# Side-chain replacements in a nanobody designed against a bacterial N6-adenine methyltransferase

## The starting design

The target was a bacterial N6-adenine methyltransferase, or possibly one domain of it, and the binder was a 120-residue nanobody. All structures and binding effects described here are computational estimates that only experiments could confirm. Residues are numbered sequentially along each chain, not by an antibody scheme.

Target sequence: MQENHKNEQYFFNEKSQKELTGFLGNFNSICCLCTPSLGTHLESAKNNFTILDIDKRFENSKYFKFYDINKPRWLDHTFEVIICDPPFFNISLSTLFKAIRQLSHNNFEQKVMISYLSRRSNNIVNTFSKFNLNQSGYFPTYKTVQNCEKNDIEFFSNFKVNINQKD

Starting nanobody sequence: QVQLQESGGGLVQAGGSLRLSCAASGRTDILTVMAWFRQTPGKEREFVAAISLNDGETLYADSVKGRLTISRGNAKNTVSLQMNVLKPDDTAVYYCAALRKGDPSEYAYWGQGTQVTVSS

The predicted pose of the binder on its target:
Amino acid sequence: MQENHKNEQYFFNEKSQKELTGFLGNFNSICCLCTPSLGTHLESAKNNFTILDIDKRFENSKYFKFYDINKPRWLDHTFEVIICDPPFFNISLSTLFKAIRQLSHNNFEQKVMISYLSRRSNNIVNTFSKFNLNQSGYFPTYKTVQNCEKNDIEFFSNFKVNINQKD
Amino acid sequence: QVQLQESGGGLVQAGGSLRLSCAASGRTDILTVMAWFRQTPGKEREFVAAISLNDGETLYADSVKGRLTISRGNAKNTVSLQMNVLKPDDTAVYYCAALRKGDPSEYAYWGQGTQVTVSS
């Protein structure tokens, strides 16, 4: 599956996919918002998850639901964890907040993991203050994005993210 | 450890109104959201409305927006559902449900339901 860089779609590399799927295996229900490639790797290990994305190339998964984050909606159920790798240059944090709030049914105890630019931590912490997000210390890596000091991506979360990054 | 009790259901003509009430008792300090669901025979239960017990924010299904209003009642740990301009399609068993602190993955507490019947 090719990445669509015009839509800011970048996939985690195999190391980070293994780290994330191993960690997420501890939860019974998972929503993969804007991270359909990770969601398809979870599909082999879990029966209770949902993949929300606009990329219809993933619609072969029975867990896929077309979801446009610019037109947020609720579902008839909630999730133990929502994990999101958003197109944060194309989508404002306030738009993302509205989507996640509706997916949680307005429950700010909802466990949330969102990848974002580490250097912009104040922006995401402030926008998601009702969820109490903070830096998690976990830095995922991607297939094709080259690292530089300004491009460090970190997961922000409101619960403990225990991922061993040693091999 | 938490009990939810619905009241206010009944029979009403199309275009009429009903007010449902749900009272929570027991360890209600652990609740974060109270919500209404509905179910018709042979169909899956569907979400209707929710209210956050922390900040009062509401969320509605599109099918009921503008006609149904969820609010906190005057009594402690009570929510209500004001139902206006009722249609035969609103006929269902209405369930009160609640989310708890520390486990957002599913509604942990459910009432036994109250029947709403809208005649044409």

The nanobody sat mainly on target loops. Its framework residues Phe47, Ala61 and Asp62 lay against target Trp74. CDR2 formed backbone hydrogen bonds to target Asn106 and a salt bridge to Lys130, while CDR1 met Asn107. CDR3 reached target Thr78, Glu80, His105, Asn107, Glu109 and Gln110.

Each variant was built from, and compared with, the best design up to that point, called the template.

## Contacts with target Lys130, His105 and Glu109

The first variant changed binder Asp55 to Trp and Tyr107 to Leu. Asp55 had formed the salt bridge with target Lys130, and Tyr107 had both packed against and hydrogen-bonded to target His105. The modelled interface deteriorated sharply, and the starting design remained the template. No reliable pose emerged. The replacements removed a charge and an aromatic hydrogen-bonding group together, so either could have been responsible.

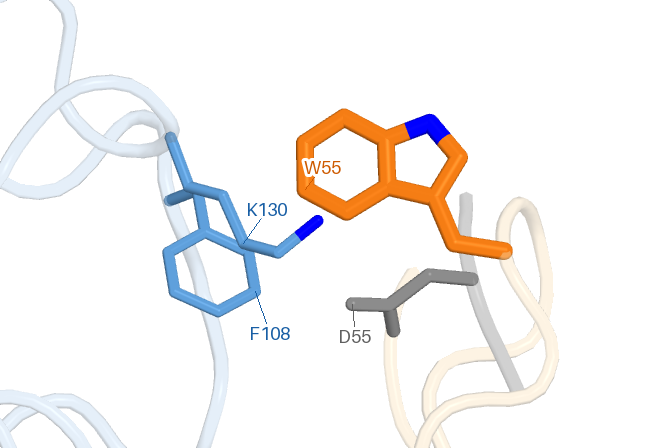
Asp55 to Trp near target Phe108 and Lys130, with the old side chain in gray, the new one in orange and target residues in blue. In every panel, a dashed line is a polar contact in that particular model; the text goes by what most predictions agree on, which may be fewer bonds.

Binder Lys101, a CDR3 residue resting against target Glu109, was next changed to Leu. The modelled interface deteriorated, and the replacement was dropped. The variant could not be placed with confidence. Leucine offers neither charge nor a hydrogen-bond donor, which probably made it a poor neighbour for a carboxylate.

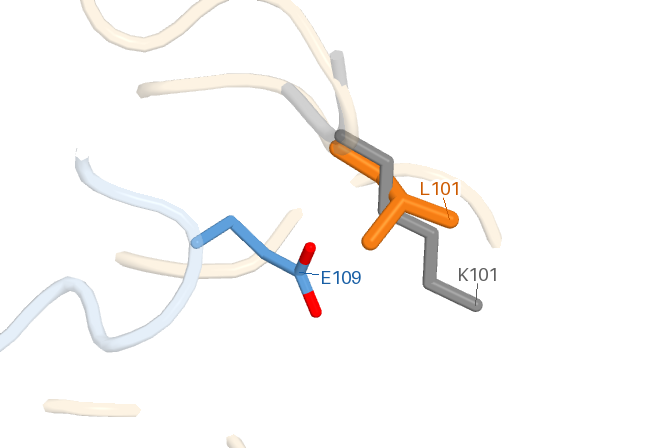
Lys101 to Leu beside target Glu109.

## Backbone contacts with target Asn106 and Thr78

Binder Thr58 to Ser was combined with Ser105 to Val. The backbone of Thr58 had bonded to target Asn106, and that of Ser105 to target Thr78, with Ser105 also lying against Glu80. Together they caused the modelled interface to deteriorate, and neither was kept. The pose was uncertain. A branched valine may have crowded the target, but this variant could not separate the two effects.

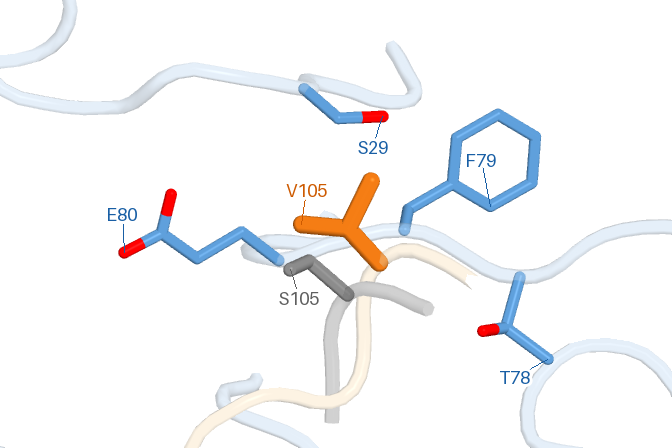
Ser105 to Val among target Ser29, Thr78, Phe79 and Glu80.

## Polar side chains along the target's Asn106 to Glu109 loop

Another variant changed binder Lys101, the neighbour of target Glu109, to Arg. The modelled interface was essentially unchanged, so the template kept lysine. Arginine preserved the packing and added a salt bridge to Glu109, without evident benefit. Taken with the leucine result, this suggested that a long, positively charged side chain suited the position, with little preference between the two.

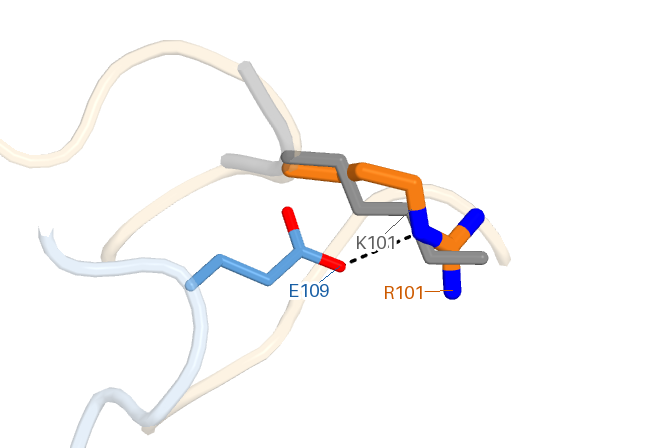
Lys101 to Arg beside target Glu109.

In CDR2, binder Ser52, which only grazed target Asn106, was changed to Asn. The modelled interface improved, and this variant became the template. Asn52 formed a hydrogen bond to the backbone of Asn106, probably because its longer amide side chain spanned a gap that serine could not. Elsewhere, binder Pro104 came to rest against target Glu80, and binder Thr32 lost a hydrogen bond to target Asn107.

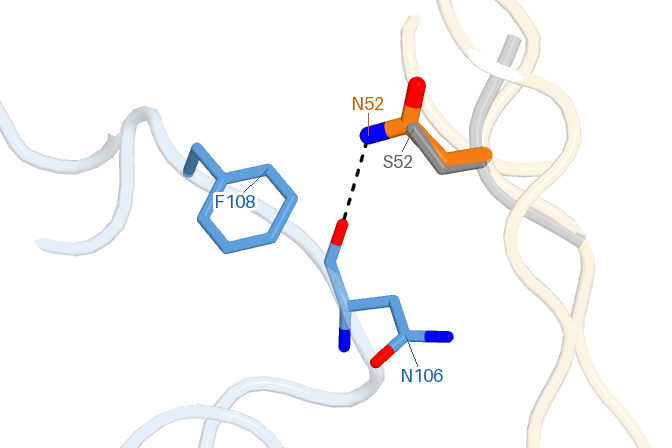
Ser52 to Asn near target Asn106 and Phe108.

## CDR3 beside target Thr78 and His105

Binder Glu106, in marginal contact with target Thr78, was changed to Thr. This made the modelled interface deteriorate, and glutamate was retained. Threonine was just as peripheral to Thr78, and neighbouring binder Ser105 gained packing against target Phe79. These contacts did not explain the outcome.

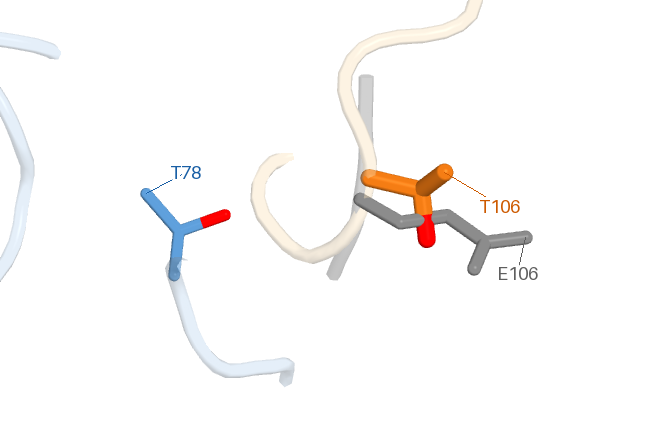
Glu106 to Thr near target Thr78.

Binder Tyr107 to Phe removed only the hydroxyl from the side chain that packed against and hydrogen-bonded to target His105. A large deterioration of the modelled interface followed, with no dependable pose, and the template stood. Because the ring was preserved, the result pointed to the hydroxyl and its hydrogen bond as important. That loss may also have contributed when leucine occupied this position.

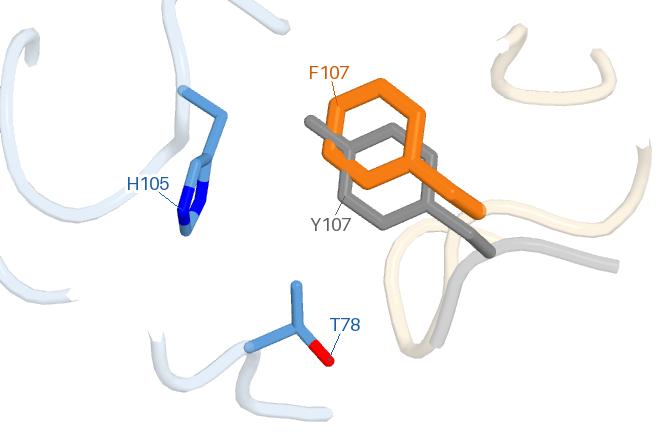
Tyr107 to Phe near target Thr78 and His105.

## CDR2 and CDR3 facing target Arg101, Asn106 and Glu80

Binder Thr58, whose backbone bonded to target Asn106, was changed to Ile. The modelled interface deteriorated, and threonine stayed. Ile58 made only glancing contact with target Arg101 and Asn106, the backbone bond was absent, and binder Phe47 no longer packed against target Asp76. A larger, wholly nonpolar side chain may have fitted poorly in these polar surroundings.

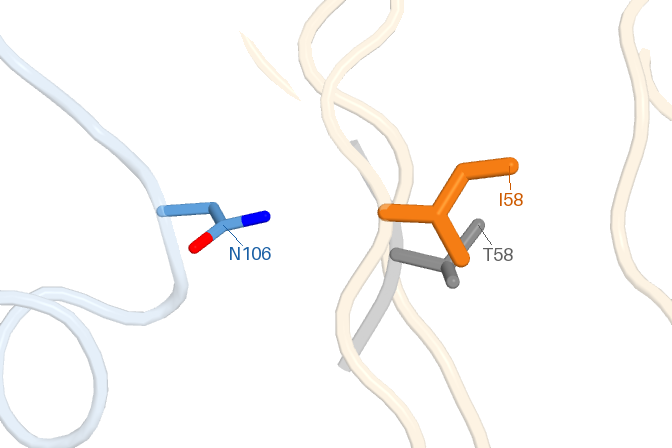
Thr58 to Ile near target Asn106.

One variant paired binder Glu57 to Arg with Pro104 to Leu. In the template, Glu57 had a salt bridge to target Arg101 and a backbone bond to Asn106. Pro104 had a backbone bond to target Thr78 and lay against Glu80 and Gln110. The modelled interface deteriorated severely, and both replacements were discarded. No convincing pose was obtained. Repulsion from target Arg101 and loss of proline's constraint on the loop were both plausible causes.

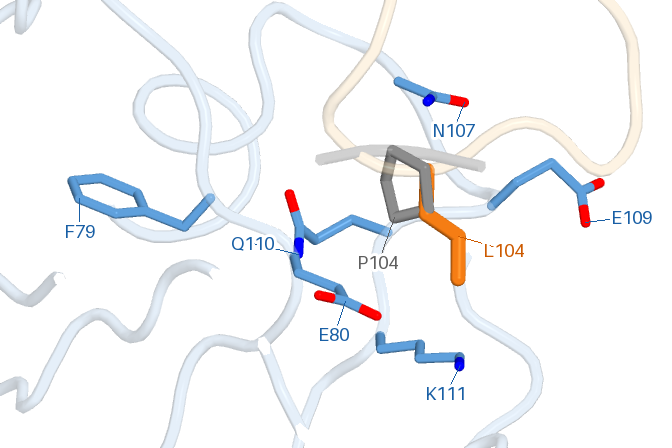
Pro104 to Leu among target Phe79, Glu80, Asn107, Glu109, Gln110 and Lys111.

## CDR1 and CDR3 facing target Asn107 and the Thr78 loop

Binder Thr32 to Val was tested with Ser105 to Gly. Thr32 had by then only a faint contact with target Asn107, while Ser105 bonded to target Thr78 through its backbone and packed against Glu80. With this pair the modelled interface improved, and both entered the template.

Val32 brushed target Asn107 and Glu109. Gly105 kept the bond to Thr78 but not the packing against Glu80. Binder Pro104 gave up its bond to Thr78 and its contact with Gln110, gaining a backbone-to-backbone hydrogen bond with Glu80. Glycine may have let CDR3 settle differently, although neither replacement could be credited alone.

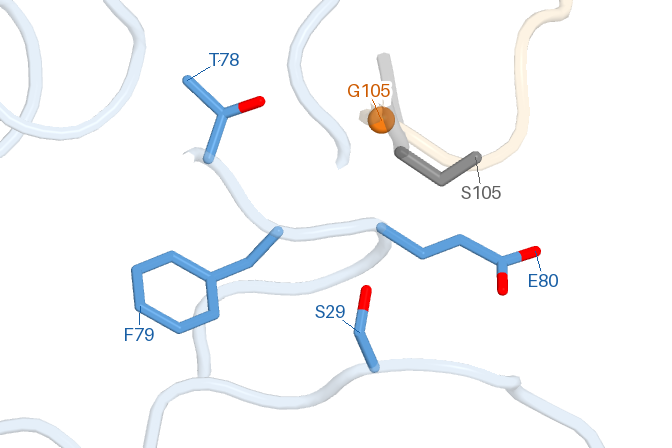
Ser105 to Gly among target Ser29, Thr78, Phe79 and Glu80.

Binder Gly105, with its backbone bond to target Thr78, was then changed to Met. The modelled interface deteriorated greatly, so glycine remained. The variant had no well-defined pose. A long side chain probably lacked room where the binder backbone approached the target so closely, consistent with the earlier variant carrying valine here.

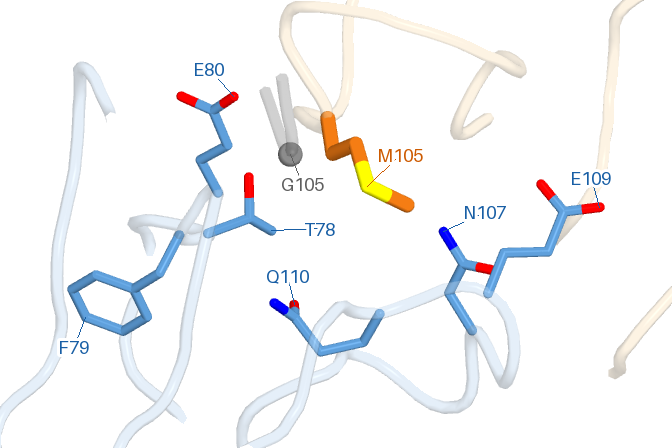
Gly105 to Met among target Thr78, Phe79, Glu80, Asn107, Glu109 and Gln110.

## CDR2 between target Asn106 and Lys130

Binder Glu57, which in this template bonded to target Asn106 through its backbone but showed no salt bridge, was changed to Ser. The modelled interface improved, and Ser57 was carried forward. Serine hydrogen-bonded to Asn106, while the backbone-to-backbone bond between binder Pro104 and target Glu80 disappeared. A short hydroxyl side chain probably suited the nearby amide better than a long, charged one.

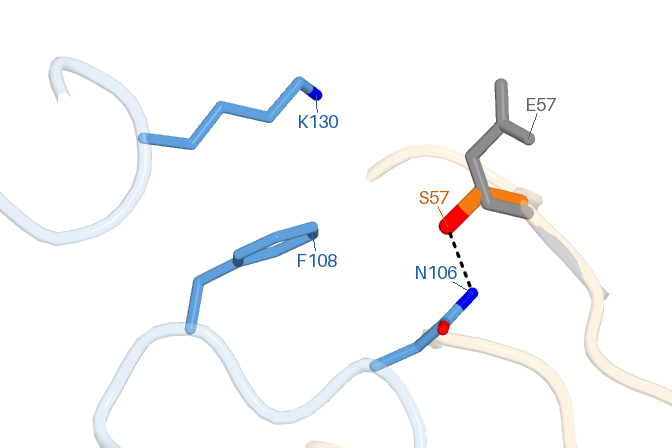
Glu57 to Ser near target Asn106, Phe108 and Lys130.

The next variant changed binder Asp55 to Ser and Ser57 to Arg. These residues had supplied, respectively, the salt bridge to target Lys130 and a hydrogen bond to target Asn106. The modelled interface deteriorated markedly, leaving the template as it was. No trustworthy pose was found. Removing a negative charge and adding a positive one near Lys130 was probably unfavorable, but the separate contributions were unknown.

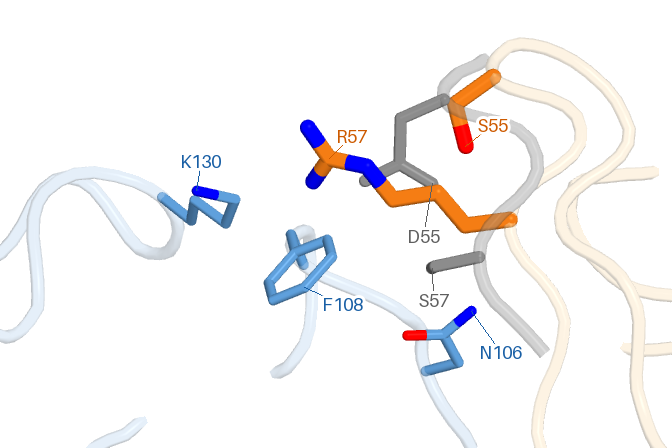
Asp55 to Ser and Ser57 to Arg near target Asn106, Phe108 and Lys130.

## Nonpolar residues beside target Asn107 and Glu80

Binder Val32 to Leu was combined with Pro104 to Ile. Val32 had lightly touched target Asn107 and Glu109, and Pro104 had rested against target Glu80. The modelled interface deteriorated by a wide margin, and neither replacement was adopted. The binder's placement was unresolved. As with leucine at position 104, losing proline may have disturbed CDR3, though the added bulk at position 32 could also have mattered.

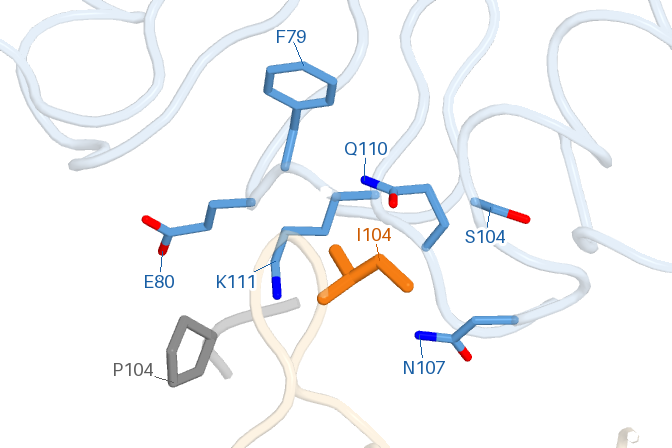
Pro104 to Ile, with the variant laid onto the earlier design's pose, among target Phe79, Glu80, Ser104, Asn107, Gln110 and Lys111.

## Side-chain size at target Asn106 and Asn107

Binder Thr58, still bonded through its backbone to target Asn106, was changed to Ser, this time alone. The modelled interface held about steady, and the template kept threonine. Ser58 lost the bond and only skimmed target Arg101 and Asn106. That bond therefore seemed dispensable, making bulk or polarity a likelier explanation for the isoleucine result. The outcome also cast suspicion on Val105 in the earlier pairing, although the template had since changed.

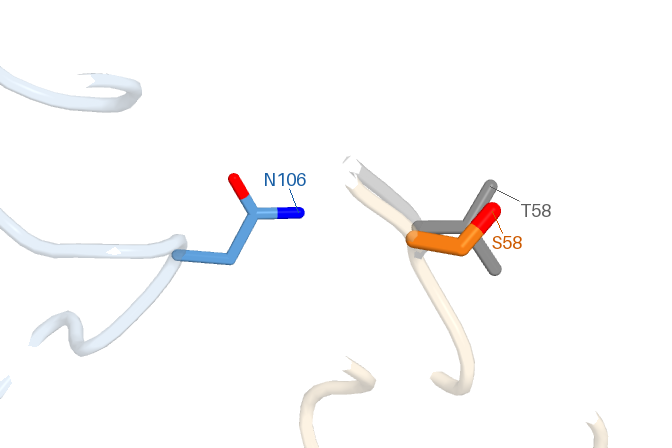
Thr58 to Ser near target Asn106.

Binder Ser57, hydrogen-bonded to target Asn106, was changed to Thr. There was no appreciable change in the modelled interface, and serine was retained. Threonine kept the hydrogen bond, while binder Thr58 lost its backbone bond to Asn106. Either small hydroxyl side chain apparently served at position 57.

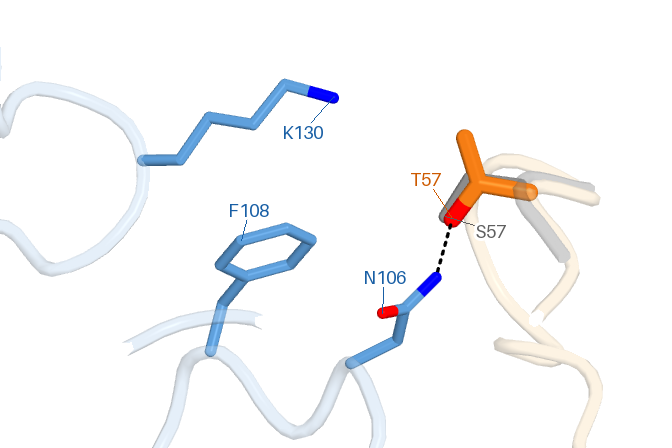
Ser57 to Thr near target Asn106, Phe108 and Lys130.

Binder Leu99, a CDR3 residue packed against target Asn107, was changed to Ala. The modelled interface stayed much the same, and leucine remained in the template. Alanine scarcely reached Asn107, suggesting that this nonpolar contact with a polar side chain contributed little.

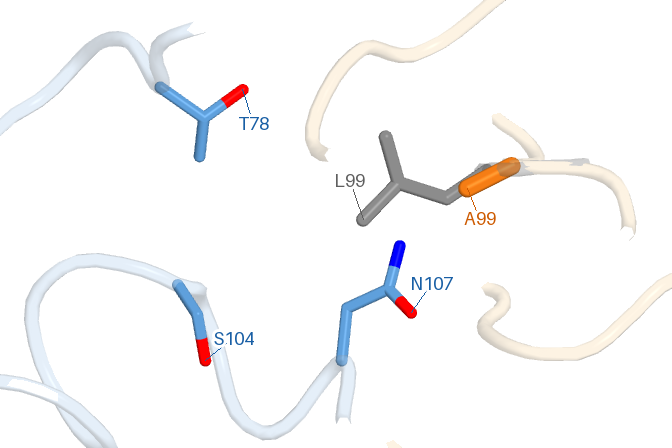
Leu99 to Ala near target Thr78, Ser104 and Asn107.

## The resulting design

The best design carried Thr32 to Val, Ser52 to Asn, Glu57 to Ser and Ser105 to Gly. Its modelled interface was greatly improved over that of the starting design, and its pose was predicted with confidence.

Final nanobody sequence: QVQLQESGGGLVQAGGSLRLSCAASGRTDILVVMAWFRQTPGKEREFVAAINLNDGSTLYADSVKGRLTISRGNAKNTVSLQMNVLKPDDTAVYYCAALRKGDPGEYAYWGQGTQVTVSS

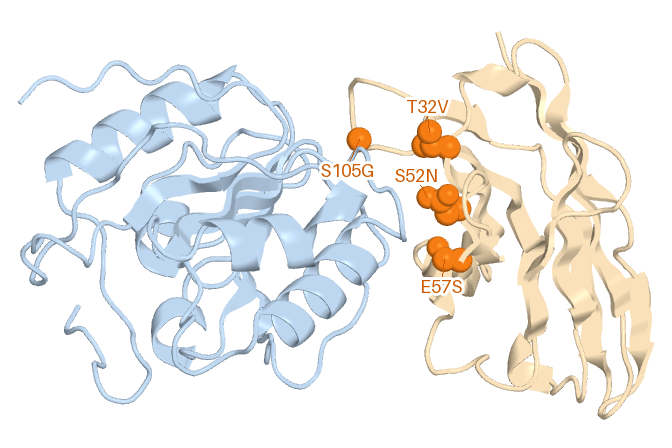
The final complex, with the target in pale blue, the binder in pale orange and side chains that differ from the start as orange spheres.

## What the predictions favored at this site

The predictions favored a binder that met the target's His105 to Glu109 loop with well-placed polar groups. Target His105 called for tyrosine at binder position 107, hydroxyl included. Target Asn106 was best served by Asn52 and a small hydroxyl side chain at 57, with threonine or serine at 58. Target Glu109 suited lysine or arginine at 101.

Along target Thr78 to Glu80, the favored arrangement was a close backbone approach with Gly105, which was adopted together with Val32. Binder Glu106, hydrogen-bonded to target Ser29 in the final model, was preferred to threonine. Pro104 and the Asp55 salt bridge to target Lys130 appeared worth preserving, although both were altered only in combinations. Binder Phe37, Phe47, Leu59 and Ala61 provided packing around target Trp74 and His105 but were never varied, while Leu99 tolerated shortening.

The predictions argued against bulk at binder position 105, nonpolar side chains at 58 or 101, loss of the Tyr107 hydroxyl and, less certainly, arginine at 57.